Mutating a minibinder against a putative oxidoreductase

A proline at the start of a helix marked the binding site on the target, a putative oxidoreductase from Actinomycetes. Beside that helix ran the edge of a β-strand. All structures and binding effects described here were predicted by computation, and none was measured.

Target sequence: MNAVLPGLVETDGVTAHDRQRFDQVAAMTPAGRNGRPDDIADVVAFLASDAARWVTGQAIAATGGLSF

Starting binder, 83 residues: SAQLSLLRAVSRALARADGRSPAEIRRINSMSDREAVAAMRRIPGVSAEVVREGGHDILRLALRNPAGRRFRLTIDLDALIPN

Backbone model:
Amino acid sequence: MNAVLPGLVETDGVTAHDRQRFDQVAAMTPAGRNGRPDDIADVVAFLASDAARWVTGQAIAATGGLSF
Amino acid sequence: SAQLSLLRAVSRALARADGRSPAEIRRINSMSDREAVAAMRRIPGVSAEVVREGGHDILRLALRNPAGRRFRLTIDLDALIPN
Repeated sequence: MNAVLPGLVETDGVTAHDRQRFDQVAAMTPAGRNGRPDDIADVVAFLASDAARWVTGQAIAATGGLSF
Repeated sequence: SAQLSLLRAVSRALARADGRSPAEIRRINSMSDREAVAAMRRIPGVSAEVVREGGHDILRLALRNPAGRRFRLTIDLDALIPN
């Protein structure tokens, strides 16, 4: 069993107040942007595939490098 | 609380992996979160539920690959991991 821990993810419905916080986090993120729902969904699809057969027992931070 | 539009994205990715048509995948875009989880469950070999654990909403997935092997995943829908 694996766990996925998304970082800050921009979803529909982000308000103007949230946008300022999202922009600040994007500036701090090594990947140079915030995550989107599809970034996380792609990790999920990979972990559910046979290509991930050697990945198990992991808590995976999917954050664009913004973690630790 | 939960980043629940993530549920629609996960449902689309699983439907795409199952070979569903683009039209079926597009219909997920207009679903509620409850409907998106239900759509995941309609995929053969997939069970999906959202539970509340430790103050976080957690998506629990169990999936079966073509070889019949089961995979279990949890996704913390409320996770935020700052430096």

Binder helix 1 lay along the target helix, with L6 and A9 against that proline, P37, and V10 and A13 against target A41. Binder strand 3, from R72 to D76, paired with the backbone of target N2 and V4. Each candidate was made from the parent sequence, meaning the best design up to that point, and all mutations were in the binder.

1. A9I with I81A produced weaker predicted binding. In helix 1, the isoleucine reached beyond target P37 to V9 and I40, but binder L6 lost target P37 and binder V10 lost target V44. The added bulk may have displaced the helix, although shortening loop residue 81 also removed light contact with target G7 and F68.

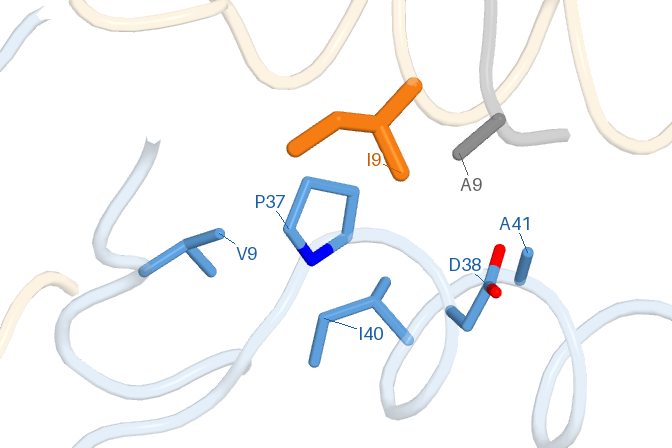
A9I near target V9, P37, I40 and A41, with the old side chain gray, the new one orange and target residues blue. Each close-up shows one of several predicted models, with close polar atoms joined by dashes; the text goes by what most predictions agree on, which may be fewer bonds.

2. Against the parent sequence, the R72Y and L80E candidate lost on predicted affinity. The tyrosine still rested on target M1, but the binder shifted and T74 lost its backbone hydrogen bond to target N2. In the loop, glutamate gave up leucine's faint contact with target P6, G7 and L8.

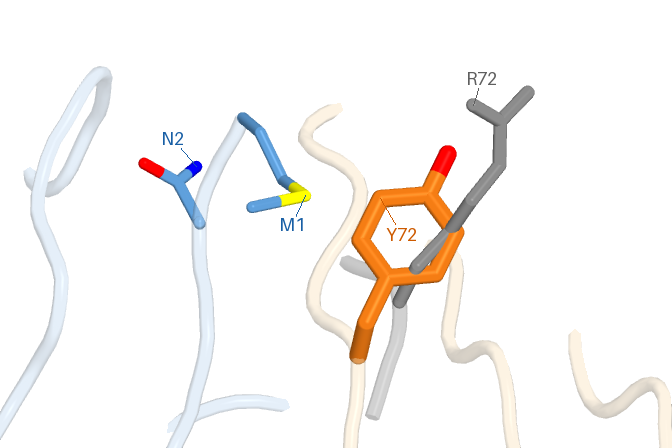
R72Y beside target M1 and N2, with the old binder laid onto the new pose.

3. Versus the parent sequence, L73R with N83D was predicted to bind far worse. No reliable complex emerged. Binder L73 had rested against target N2 and L47, whereas N83 had no steady partner, so a charge in that largely nonpolar strand contact was the likelier cause.

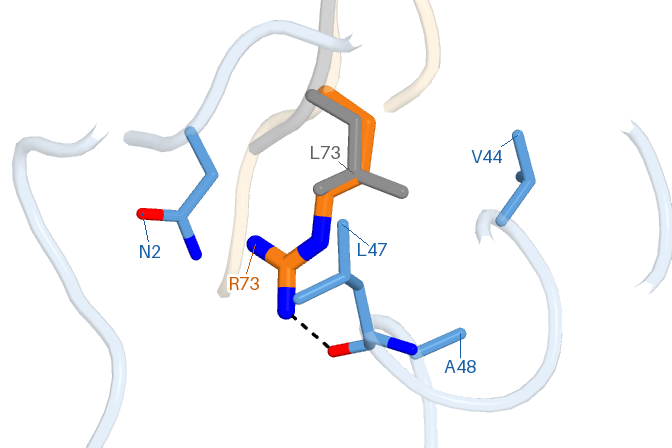
L73R among target N2, V44, L47 and A48.

4. The predicted effect of L6R, A79Y and L80Y on binding was severely detrimental. The binder could not be placed with confidence. Arginine probably suited target P37 and I40 poorly, but its effect could not be separated from that of the loop tyrosines.

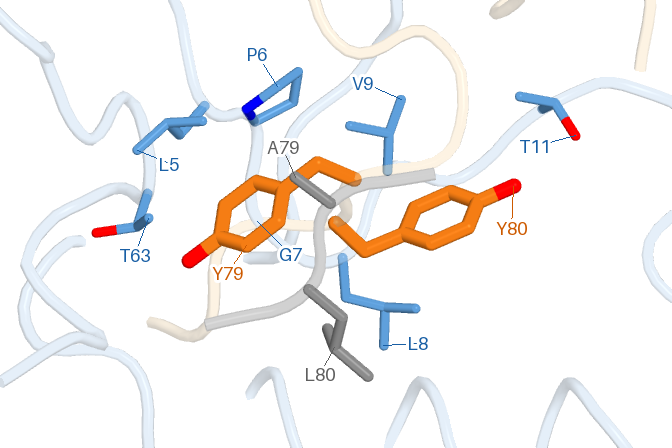
A79Y and L80Y near target L5, P6, G7 and L8, with the variant laid onto the earlier design's pose.

5. L80M with P82V produced tighter predicted binding. Both loop positions had only grazed the target. Now the flexible methionine lay against target L8 and V9, and the valine also met L8, suggesting better coverage of this nonpolar stretch. Binder L73 gained target A48 as well. This candidate became the parent sequence.

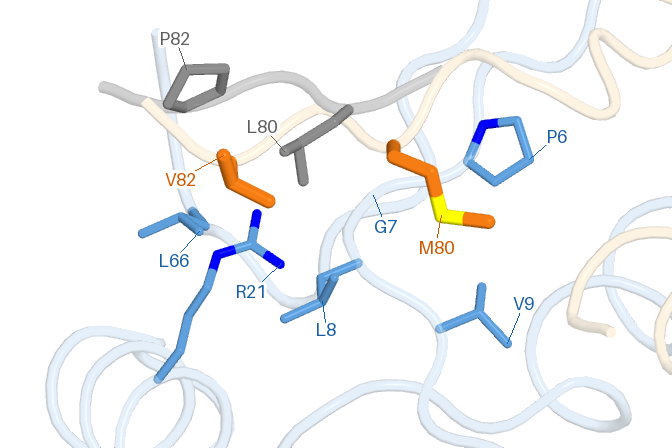
L80M and P82V near target P6, L8, V9 and L66.

6. Against the new parent sequence, the A13G and R72L candidate lost heavily on predicted affinity. Leucine preserved the strand contacts with target M1 and N2, but glycine only brushed target A41, and binder L6 and V10 lost contacts too. Glycine lacks alanine's methyl group and tends to destabilize helices, which may have loosened helix 1.

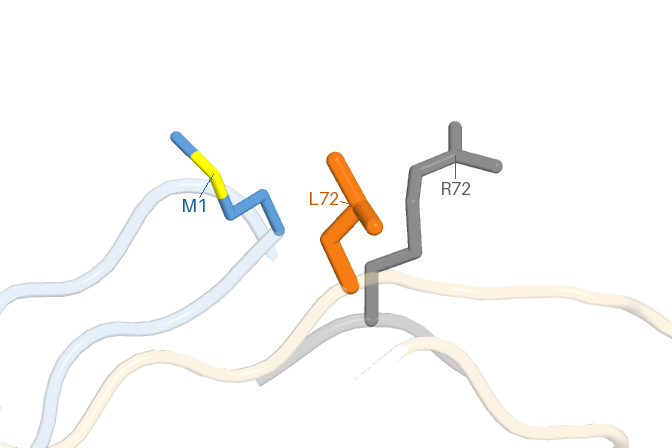
R72L beside target M1.

7. Versus the parent sequence, the combination of A2V, L63N and F71S was predicted to bind better. Valine in helix 1 reached target V9, where alanine had only skimmed target T11. In strands 2 and 3, asparagine and serine replaced nonpolar residues lying on target A48 and formed hydrogen bonds to its backbone. Small polar groups plausibly suited this helix end, though no mutation was tested alone. All three were carried forward.

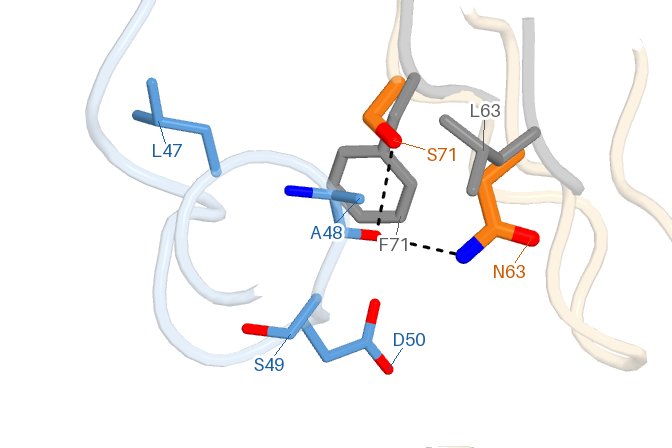
F71S and L63N near target L47, A48, S49 and D50.

8. The computed effect of L14R, N63R and A79E on binding was severely detrimental. No dependable arrangement was found. Charges had replaced a helix leucine against target A45, the asparagine bonded to target A48, and a loop alanine near target P6, and any of them could have contributed.

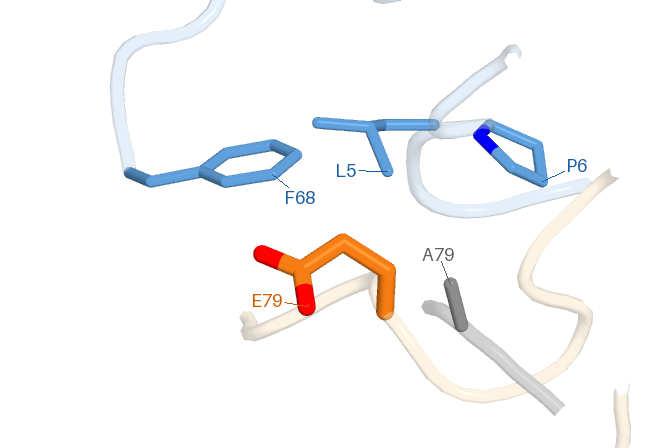
A79E near target L5, P6 and F68.

9. R69Y with A79Y left predicted binding about unaltered, and neither was kept. In strand 3, Y69 still touched target R53 but lacked arginine's salt bridge to D50 and hydrogen bond to S49. Binder Y79 settled on target L5 and P6, while binder I81 lost both. Gains and losses may have cancelled. The tolerance of A79Y pointed to L6R or L80Y as the problem in candidate 4.

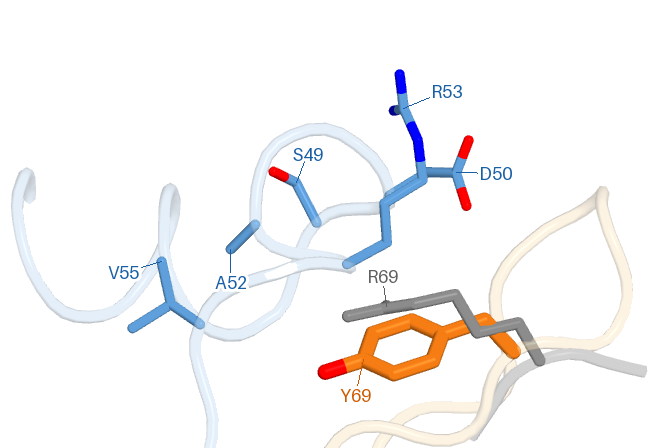
R69Y near target S49, D50 and R53.

10. Against the parent sequence, the L14V and N83S candidate lost on modelled affinity. Valine no longer reached target A45, the terminal serine barely met target S67, and binder N63 lost its hydrogen bond to target A48. Shorter side chains apparently cost contact in both the helix and the tail.

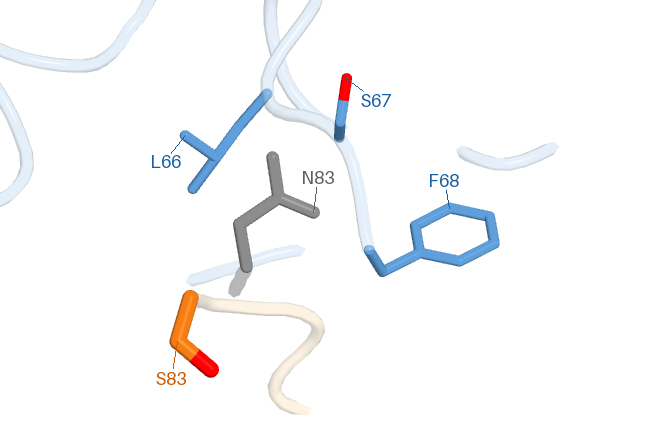
N83S near target L66, S67 and F68.

11. Versus the parent sequence, R69N with N83Y was predicted to bind about equally well and was not retained. Position 69 lost its bonds to target S49 and D50, and position 83 left target S67. These contacts therefore seemed dispensable, making L14V the likelier source of the loss in candidate 10.

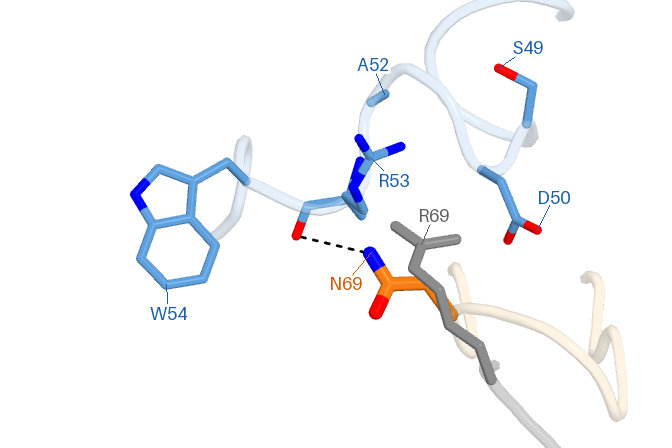
R69N near target S49, D50 and R53.

12. The predicted effect of N63R and R69Q on binding was roughly neutral, and the parent sequence stood. R63 leaned on target A48 without asparagine's hydrogen bond, while Q69 made no steady contact. That hydrogen bond thus appeared replaceable, and suspicion in candidate 8 shifted toward L14R or A79E.

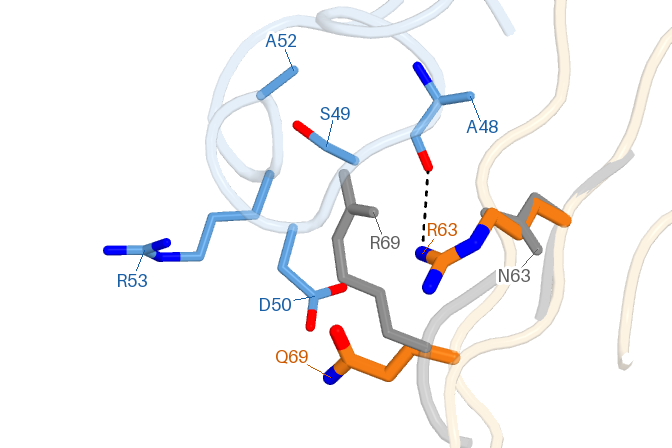
R69Q and N63R near target A48, S49, D50 and R53.

13. A13E, L73I and D76N together produced weaker predicted binding. Glutamate brought a negative charge close to target D42, isoleucine lost leucine's contacts with target N2 and V44, and binder S71 lost its bond to target A48. Position 76 kept its backbone pairing, so repulsion or poorer packing seemed the better explanation.

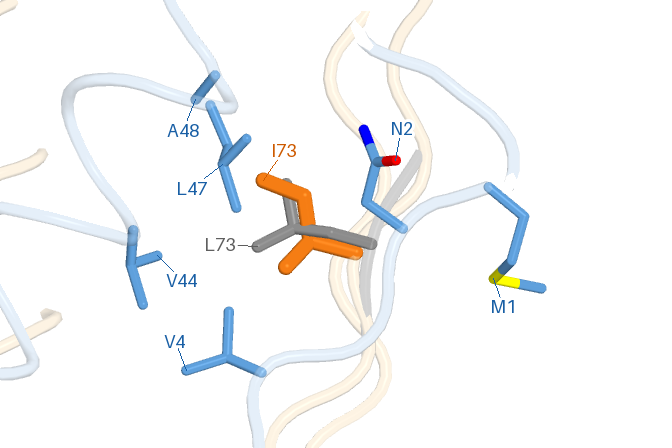
L73I among target N2, V44, L47 and A48.

14. Against the parent sequence, the L6F and A9V candidate lost heavily on predicted affinity. Phenylalanine kept target I40 but left P37, while valine spread onto target D38 and A41. Binder V10 lost target V44, and binder D76 unpaired from target V4. As in candidate 1, extra bulk seemed to unseat helix 1.

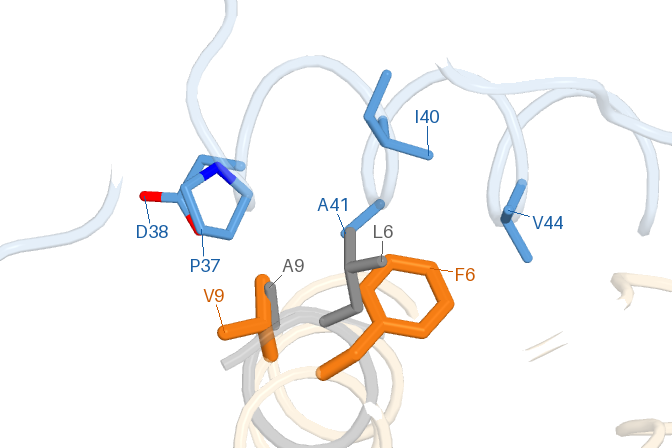
L6F and A9V near target P37, D38, I40 and A41.

15. Versus the parent sequence, the combination of V10H, A13L and N63D was predicted to bind far worse. Its position on the target was uncertain. The larger helix residues may have crowded target A41 and V44, and aspartate could not ordinarily donate a side-chain hydrogen bond as asparagine could.

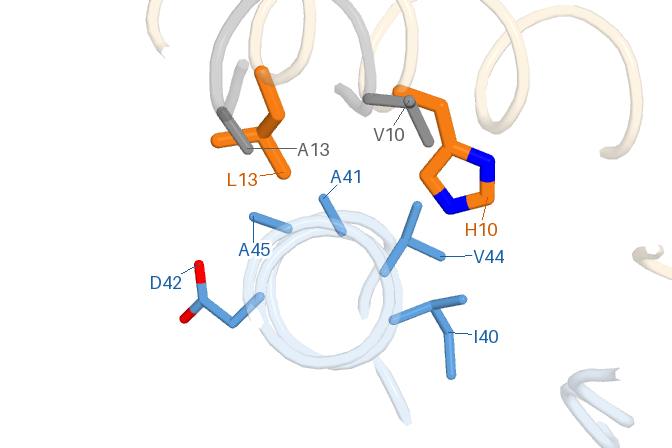
A13L and V10H near target A41, D42, V44 and A45.

16. The modelled effect of L6A, L73W and I75V on binding was severely detrimental. Alanine lost target I40 and scarcely reached P37, and valine exchanged target V4 and V44 for P6. Tryptophan made new contacts, including a hydrogen bond to the backbone of target L47, but also left V44. Binder S71 and I81 lost their hydrogen bonds, suggesting a widely disturbed fit.

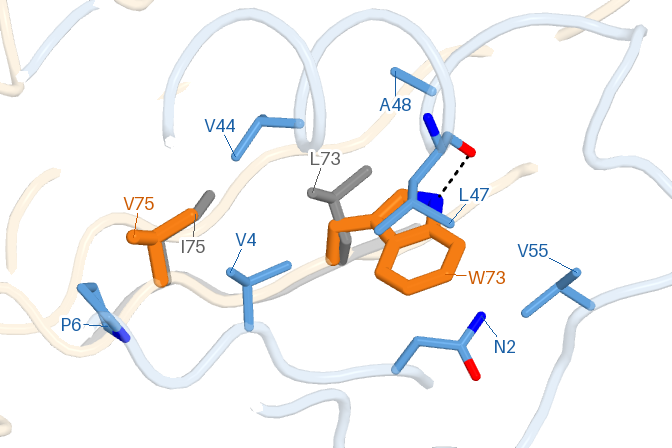
L73W and I75V among target V4, P6, V44 and L47.

17. L73I with I75F produced weaker predicted binding. Phenylalanine added target P6 and I40 to its position's contacts, but I73 lost target N2 and binder I81 lost its backbone bond to target P6. The ring may have crowded the loop, although L73I, shared with candidate 13, could also have been responsible.

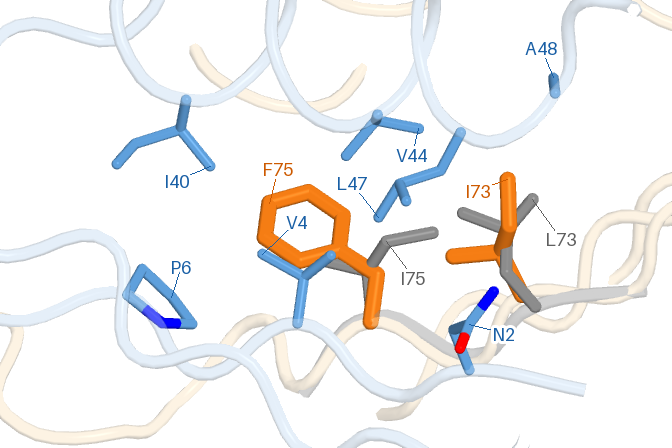
L73I and I75F among target N2, V4, P6, I40 and V44.

18. Against the parent sequence, the L73W and V82W candidate lost heavily on computed affinity. W73 again bonded to target L47 while leaving V44, and binder S71 and I81 again lost their hydrogen bonds. W82 lacked the contact that valine made in this parent with target L66. The repeated pattern suggested that tryptophan was too large for position 73, though it was never tested alone.

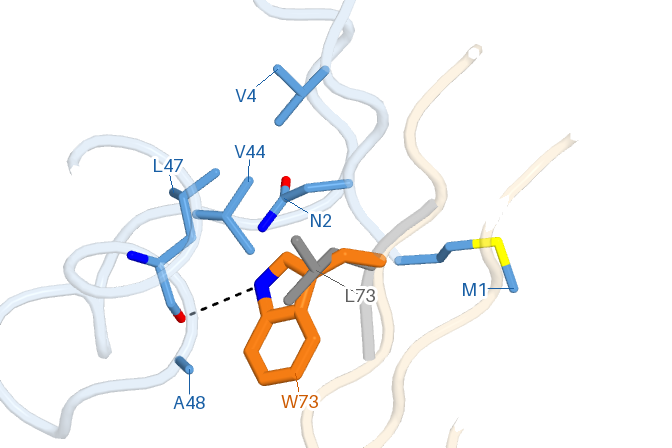
L73W among target N2, V44, L47 and A48.

The best design overall was candidate 7, carrying A2V, L63N, F71S, L80M and P82V. It was predicted to bind far better than the start, and its interface was modelled with confidence.

Final binder: SVQLSLLRAVSRALARADGRSPAEIRRINSMSDREAVAAMRRIPGVSAEVVREGGHDILRLANRNPAGRRSRLTIDLDAMIVN

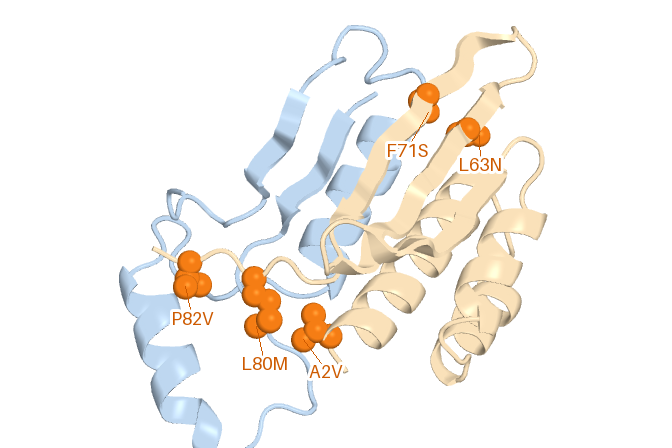
The final complex, with the target pale blue, the binder pale orange and side chains that differ from the start as orange spheres.

The predictions favored a binder that fitted closely against the target helix while pairing residues 72 to 76 with the target's edge strand. In helix 1, this meant leucine at 6 for target P37 and I40, alanine at 9 and 13, valine at 10 for target A41 and V44, and leucine at 14 to reach target A45. In strand 3, it meant leucine at 73 and isoleucine at 75, together covering target V4, V44, L47 and A48.

Predicted gains came around this core, from nonpolar residues at binder positions 2, 80 and 82 and small hydrogen-bond donors at 63 and 71, introduced in groups. Positions 69 and 83 appeared tolerant. The predictions argued against charges on the nonpolar face, glycine at 13, and enlarging or trimming the core side chains, even when a larger residue made more contacts of its own.